User: The target is a DUF2188 domain-containing protein from Streptosporangium, and the binder is a nanobody, each numbered sequentially along its chain.

Target: MTQTKSDSSVSVIPGWRVILSDRGRMWASRVVPFTESQFDAGAERTVDADTLEELRAEVDRQEAVAAGDLRTP

Starting nanobody: QVQLQESGGGLVQAGGSLRLSCAASGSTSGIHNMDWDRQAPGKQRELVATINKGGDPIYADSVKGRFTISRDNAKNTVYLQMNSLKPEDTAVYYCNAFKRYRDGGARRYWGQGTQVTVSS

The two are predicted to dock like this:
């Protein structure tokens, strides 16, 4: 059977599971947790935003913080 | 909710210095990283520096060695000391804070921005 719309949206941010909550919040959780040192640098595994575009930007920032390298496109 | 107020922007000659400040108010419990972003006309906003709750900074390569981010946790305030300014640093600078909520999730709050103009 075809899965719900939320299942199809999970794949839109590679390496992160994306879910639209009952209250209309969008959140993303990284499939592979950050290491302790990445967490200490300020990277958060689970983030939320009002739109997919904001969520994607936030995920990108978390990956940059975790890498210790703020170079972004 | 979190409110952020930037100050310290202005016009400065190349080679000069400015110090930006940003005070967070409102529901500030749970604020973790505090960041400075900038956006020059016609360009995408870029992350310039971030500082974690422990005071450990990370910088964009374009500002390393010239800019210093710091924070005063007691005042919920983040600073950006900008030295050796270049015309390329001209932009609106945005303070922003990343807050964790007890019920899960974490959200970013943005200030209104402050203009920095570096004349040659």
């Amino acid at each position: 059977m075809t899965q719900t719309k939320s299942d199809s949206s999970v794949s839109v941010i590679p390496g992160w599971r994306v879910i639209l909550s009952d209250r209309g919040r969008m959140w993303a959780s990284r499939v592979v947790p950050f290491t302790e040192s990445q967490f200490d640098a300020g990277a958060e595994r689970t983030v939320d935003a009002d739109t997919l575009e904001e969520l994607r930007a936030e995920v990108d920032r978390q990956e940059a913080v975790a890498a210790g390298d703020l170079r972004t496109p | 909710q979190v409110q952020l107020q930037e100050s310290g922007g202005g016009l400065v000659q190349a080679g000069g210095s400015l110090r930006l400040s940003c005070a967070a108010s409102g529901s500030t419990s749970g604020i973790h990283n505090m960041d400075w972003d900038r956006q020059a006309p016609g360009k995408q906003r870029e992350l310039v520096a971030t500082i974690n709750k422990g005071g450990d900074p990370i910088y964009a390569d374009s500002v390393k060695g010239r800019f210093t981010i710091s924070r005063d946790n007691a005042k919920n305030t983040v600073y950006l000391q900008m030295n050796s300014l270049k015309p390329e640093d001209t932009a609106v600078y945005y303070c922003n804070a990343f807050k964790r909520y007890r019920d899960g999730g974490a959200r970013r709050y943005w200030g209104q921005g402050t203009q920095v103009t570096v004349s040659s």

How does this design sit?

Advisor: All the structures and outcomes here come from prediction, and none is measured. The binder's D35 and D37 form salt bridges with R61 on a target helix, while its L47 and I58 rest against the target's loop residue L70. Binder N33 and N52 hydrogen-bond to the target backbone at A41 and D40. In CDR3, F98 lies against target E44, V47, E58 and Q62, and R100, R107 and R108 pair with target E44, D48 and E58, respectively.

User: Is the first trial, N33T/Y59W, likely to hurt the interaction?

Advisor: Yes, it is predicted to hurt badly. In the starting design, binder N33 in CDR1 bonds to the backbone of target A41, and Y59 in CDR2 grazes target L70. Threonine may be too short to keep that bond, but the variant has no reliable pose, and either edit could be responsible.

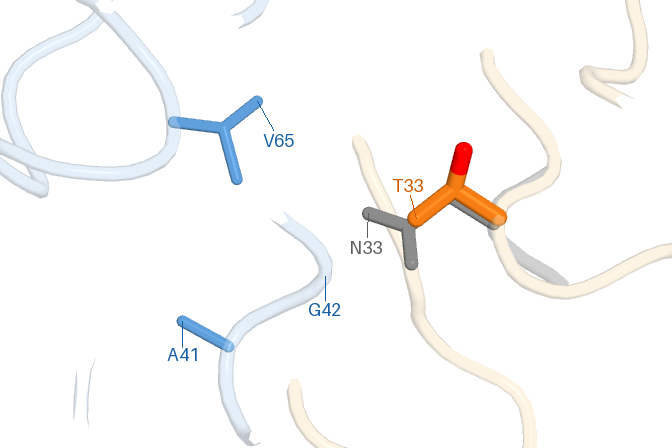
N33T overlaid on the starting pose near target A41, G42 and V65, with the old side chain gray, the new one orange and target residues blue. Only one of the repeated predictions is pictured each time, with dashes for its possible hydrogen bonds; the text goes by what most predictions agree on, which may be fewer bonds.

User: Is D35R/Y59T neutral as far as binding goes?

Advisor: No, it is predicted to be very detrimental, with no dependable pose. Arginine at binder position 35 replaces a partner for target R61 with a like charge. Repulsion is a plausible cause, though the edit at 59 may contribute.

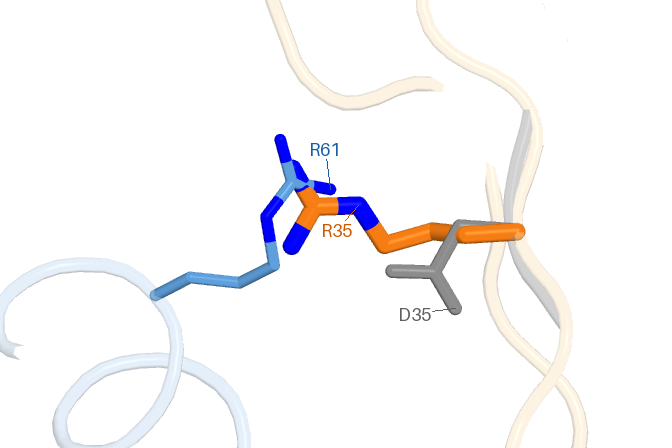
D35R overlaid on the starting pose beside target R61.

User: Is binding diminished in the G105L variant?

Advisor: Yes, predicted binding is diminished. Binder G105 in CDR3 only brushes target T46 and D48. Leucine reaches target W27, but binder A106 loses its backbone bond with target D48, and binder R107 its salt bridge with target D50. Glycine may let the loop lie properly along the target strand.

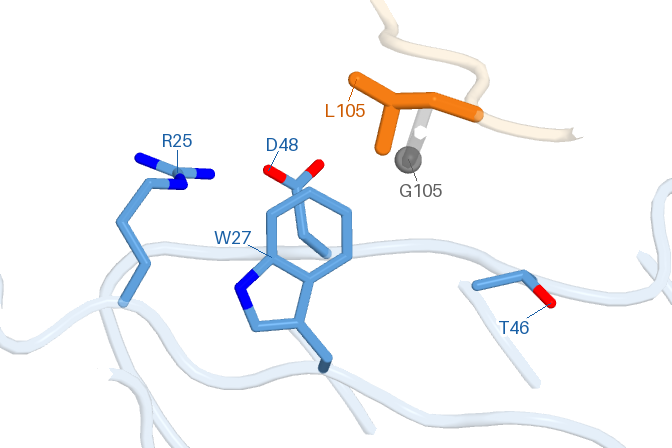
G105L with target R25, W27, T46 and D48.

User: What does T50I/N96W do to binding?

Advisor: It weakens predicted binding. Binder T50 in CDR2 lightly touches target V65 and L70, as N96 in CDR3 does target R61. The variant docks differently, with I50 against target W27 and T46 and W96 against target F39, perhaps because the added bulk does not fit the original arrangement.

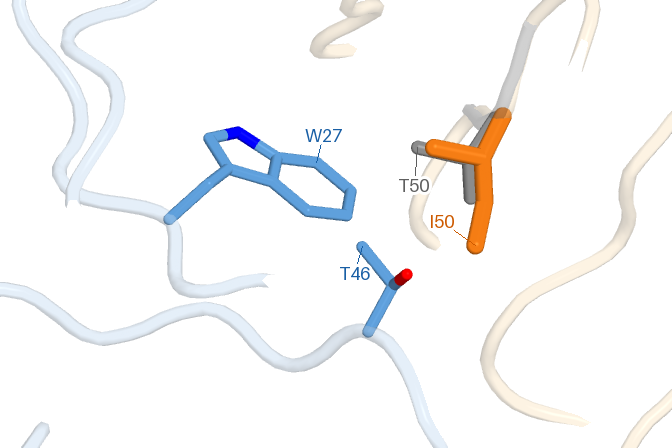
T50I near target W27 and T46, with the old binder overlaid on the variant's pose.

User: Is D35K/G105N likely to hurt?

Advisor: Yes, severely, and the prediction settles on no pose. Another positive side chain replaces the binder aspartate that pairs with target R61, and the CDR3 glycine is lost too. Both echo earlier setbacks, so neither can take the blame alone.

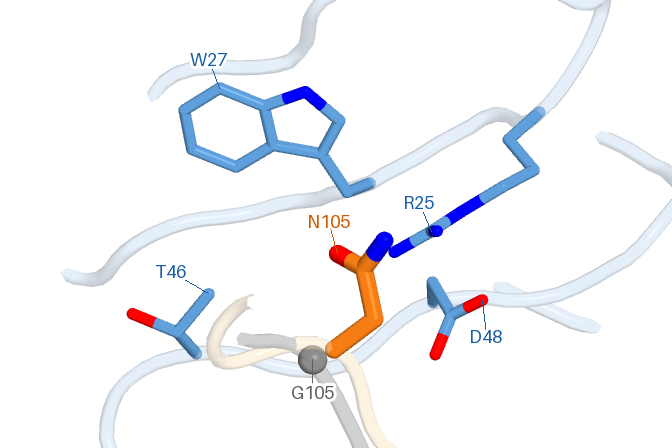
G105N overlaid on the starting pose near target R25, W27, T46 and D48.

User: Is I58L a neutral edit?

Advisor: No, it is predicted to be beneficial, and it becomes the current lead. Isoleucine at this CDR2 position contacts target V65, G68 and L70, while leucine keeps only G68 and L70. Its different branching may suit that loop, but the contacts do not explain the gain.

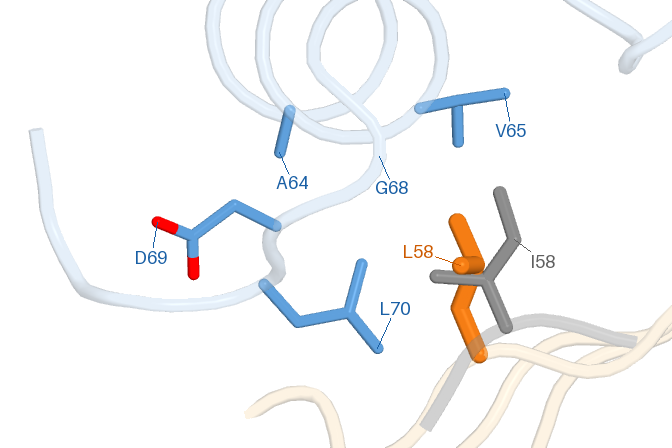
I58L with target A64, V65, G68, D69 and L70.

User: Is binding diminished with G105I/A106D?

Advisor: Yes, greatly in the prediction, which yields no trustworthy pose. In the current lead, binder A106 rests on target E44 and makes backbone bonds with target T46 and D48. Aspartate would bring a negative charge among acids, while isoleucine would stiffen the neighboring position. Either could disturb the pairing.

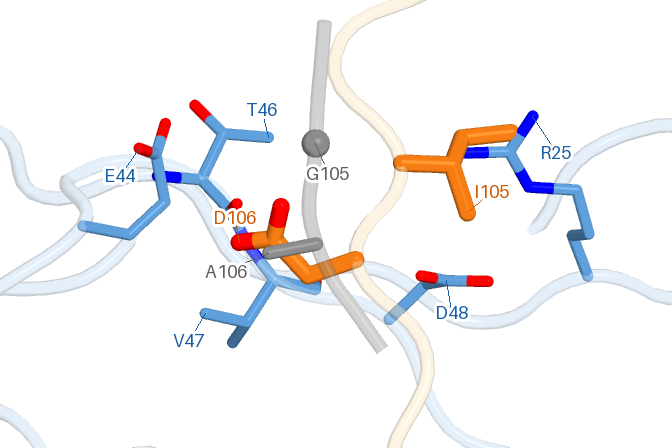
G105I/A106D overlaid on the lead's pose near target R25, E44, T46, V47 and D48.

User: What does S29F/F98L do?

Advisor: It strengthens predicted binding, and both edits join I58L in the current lead. Binder position 29 in CDR1 has no lasting target contact before or after. Leucine at 98 keeps target E44 but gives up V47, E58 and Q62, while binder N33 now nestles against target G42. A smaller side chain may ease the fit, but neither edit is tested alone.

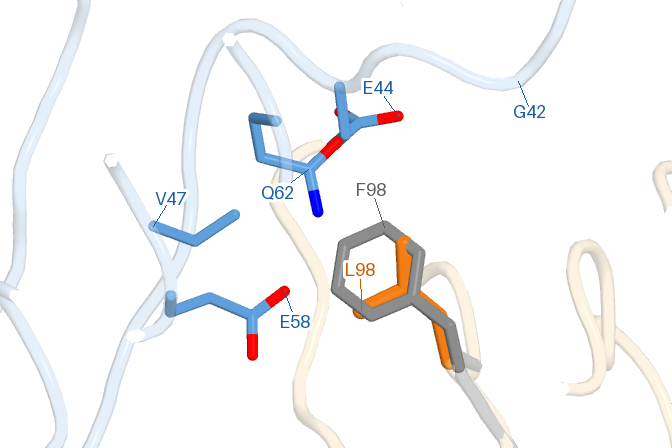
F98L with target G42, E44, V47, E58 and Q62.

User: Is N96W by itself likely to hurt?

Advisor: Yes, it is expected to hurt badly, leaving no reliable pose. Binder N96 sits just beside target R61, where a tryptophan probably crowds the salt bridges. That would also fit the changed docking with T50I/N96W.

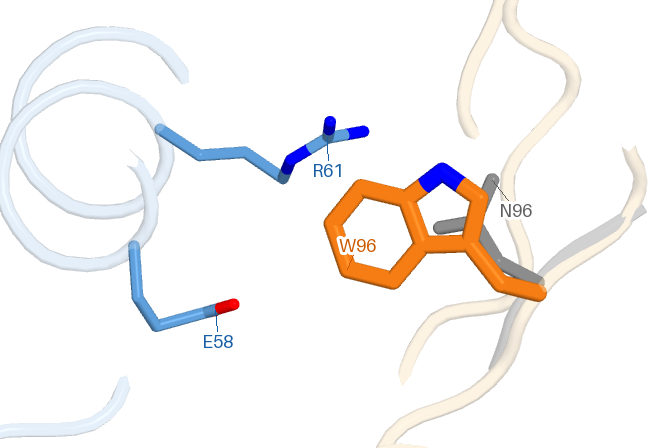
N96W overlaid on the lead's pose near target E58 and R61.

User: Is Y101E neutral?

Advisor: Yes, about neutral in the prediction, so it is not kept. Binder Y101 in CDR3 lies against target W27 and hydrogen-bonds to target D48. Glutamate holds neither contact, while binder N96 gains a hydrogen bond to target R61. The tyrosine appears dispensable.

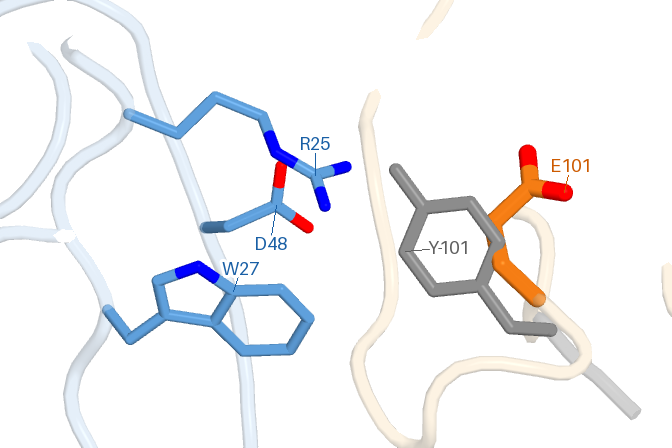
Y101E with target R25, W27 and D48.

User: Is binding diminished in the D103G variant?

Advisor: No, predicted binding is essentially undiminished, and the current lead stays. Neither aspartate nor glycine at this CDR3 position makes a lasting contact with the target.

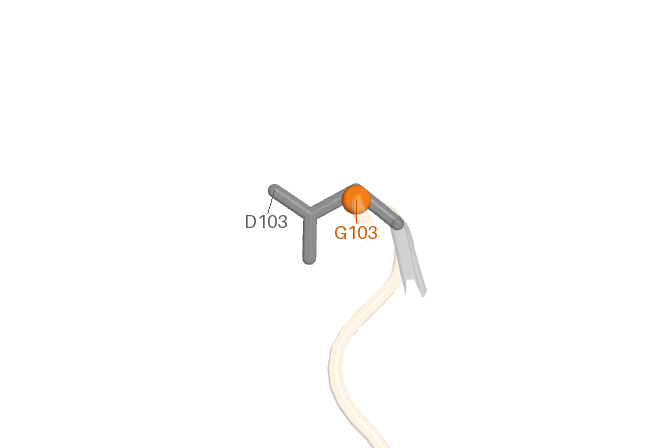
D103G, with no target residue close enough to be drawn.

User: What does T50W/L98S do to binding?

Advisor: It sharply weakens predicted binding, and no convincing pose emerges. In the current lead, binder T50 rests on target L70, and binder L98 on target E44. Tryptophan may overfill the first site and serine may leave a gap at the second, but their effects cannot be separated.

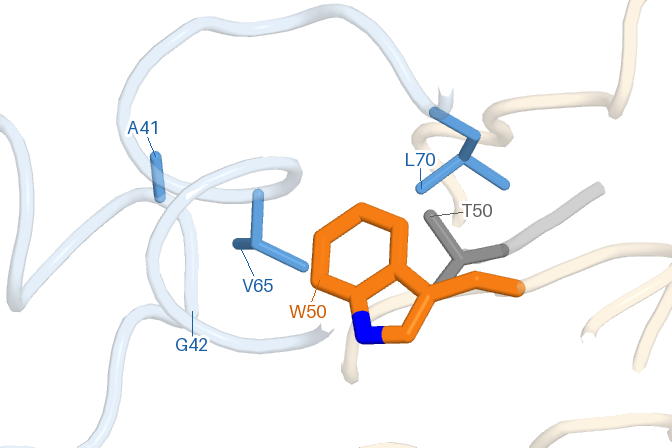
T50W with target A41, G42, V65 and L70.

User: Is N52L/R108I likely to hurt the interaction?

Advisor: Yes, a large loss is predicted, with the pose unresolved. Binder N52 in CDR2 hydrogen-bonds to the backbone of target D40, and binder R108 forms a salt bridge with target E58. Hydrocarbon side chains can supply neither interaction, so both edits may cost something.

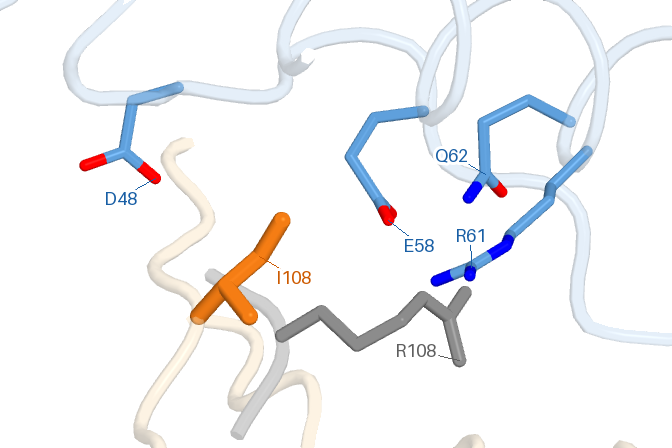
R108I with target D48, E58, R61 and Q62.

User: Is L58I/R108S neutral?

Advisor: No, it is computed to be very detrimental, without a dependable pose. Binder position 58, against target G68 and L70, reverts to isoleucine, and serine at 108 cannot form the salt bridge with target E58. Since the starting design docks with isoleucine, losing the arginine is the likelier main cause.

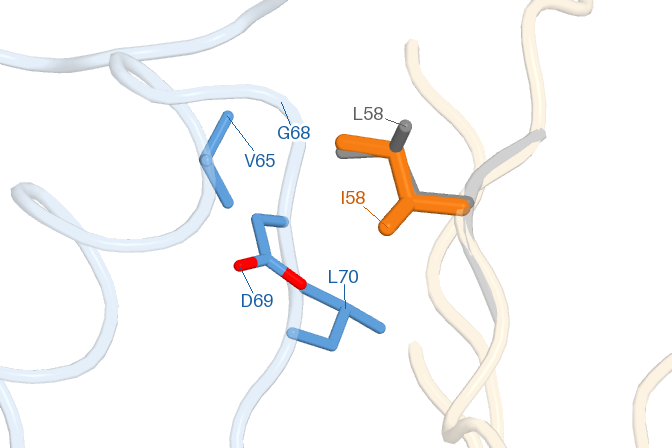
L58I overlaid on the lead's pose near target V65, G68, D69 and L70.

User: Is binding diminished with L98Y/R100G?

Advisor: Yes, predicted binding falls steeply, and the binder docks differently. Tyrosine at 98 still touches target E44, but glycine at 100 loses arginine's salt bridge with E44 and its packing and backbone bond with target F39. That lost anchor may explain the shift, though the larger ring could contribute.

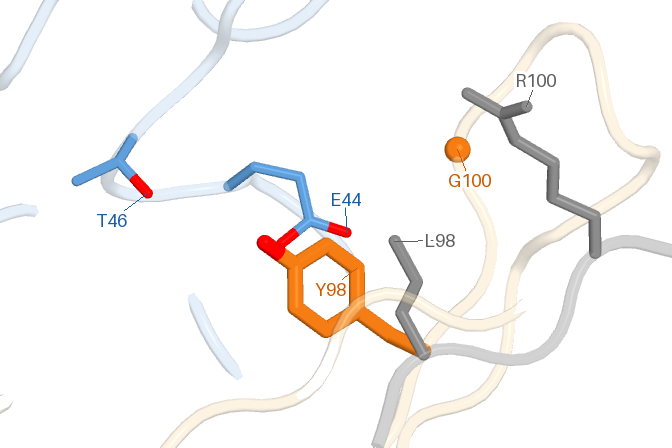
L98Y/R100G near target E44 and T46, with the old binder overlaid on the variant's pose.

User: What does Y101L/D103G do?

Advisor: It strengthens predicted binding, and both edits enter the current lead. Leucine at 101 only skims target W27 and drops tyrosine's bond to target D48, while position 103 still has no steady contact. Binder N52 switches its backbone partner from target D40 to A41, and binder A106 and R107 lose bonds to target D48 and D50, respectively. D103G alone is neutral, which points to the leucine or the combination, but the contacts do not explain the improvement.

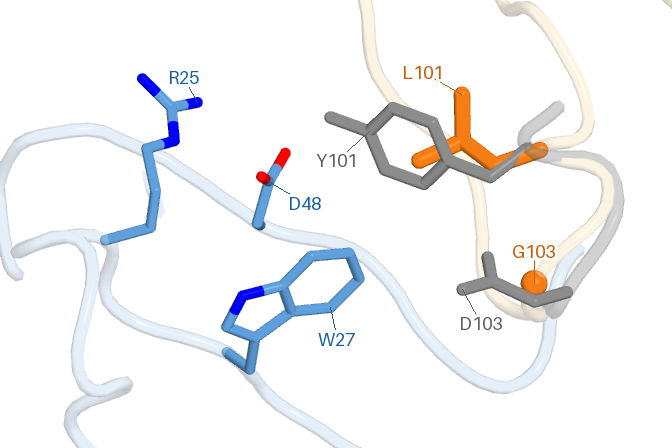
Y101L/D103G with target R25, W27 and D48.

User: Is N33S/R100V likely to hurt?

Advisor: Yes, it is predicted to hurt, and the current lead stands. Serine at 33 loses contact with target G42. Valine at 100 gives up target F39 and only grazes E44, with no salt bridge. Binder H32 gains a hydrogen bond to target E44, and N52 and A106 regain their earlier bonds, apparently without making up the loss.

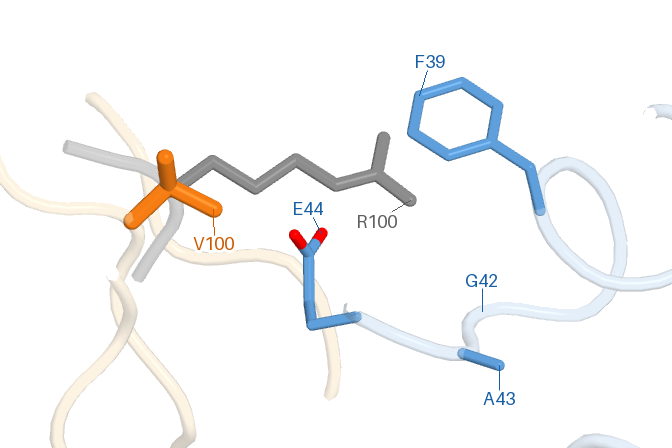
R100V with target F39, G42, A43 and E44.

User: Which design is best overall, and what does this target want?

Advisor: The best carries S29F/I58L/F98L/Y101L/D103G. It has a confident modelled interface and is predicted to bind far better than the start.

Final nanobody: QVQLQESGGGLVQAGGSLRLSCAASGSTFGIHNMDWDRQAPGKQRELVATINKGGDPLYADSVKGRFTISRDNAKNTVYLQMNSLKPEDTAVYYCNALKRLRGGGARRYWGQGTQVTVSS

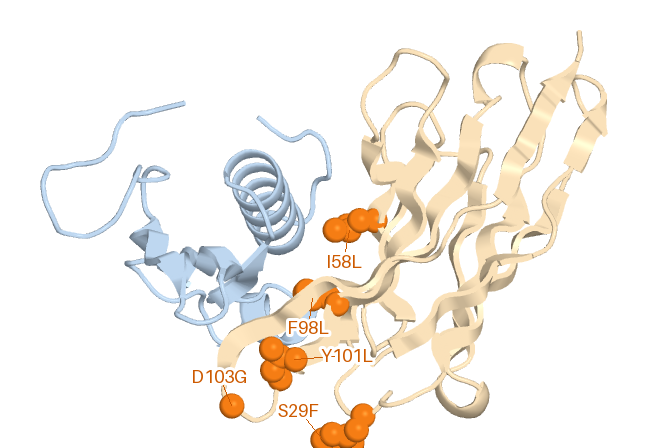
The whole final complex, with the target pale blue, the binder pale orange and the side chains that differ from the start as orange spheres.

The predictions favor matched charges: binder D35 and D37 around target R61, binder D61 beside target R71, and binder R100, R107 and R108 facing target E44, D48 and E58. They favor moderate-sized side chains at binder 47, 50 and 58 against target L70, with leucine preferred at 58. The best design also has leucine at 98 and 101, keeps asparagines at 33 and 52 by target G42 and A41, and retains G105 and A106 along the target strand.

They disfavor tryptophan at binder 96 and leucine at 105, each tested alone. On the weaker evidence of paired edits, they also argue against positive charge at 35, bulk at 50, an acid at 106, and removing the arginine at 100 or 108.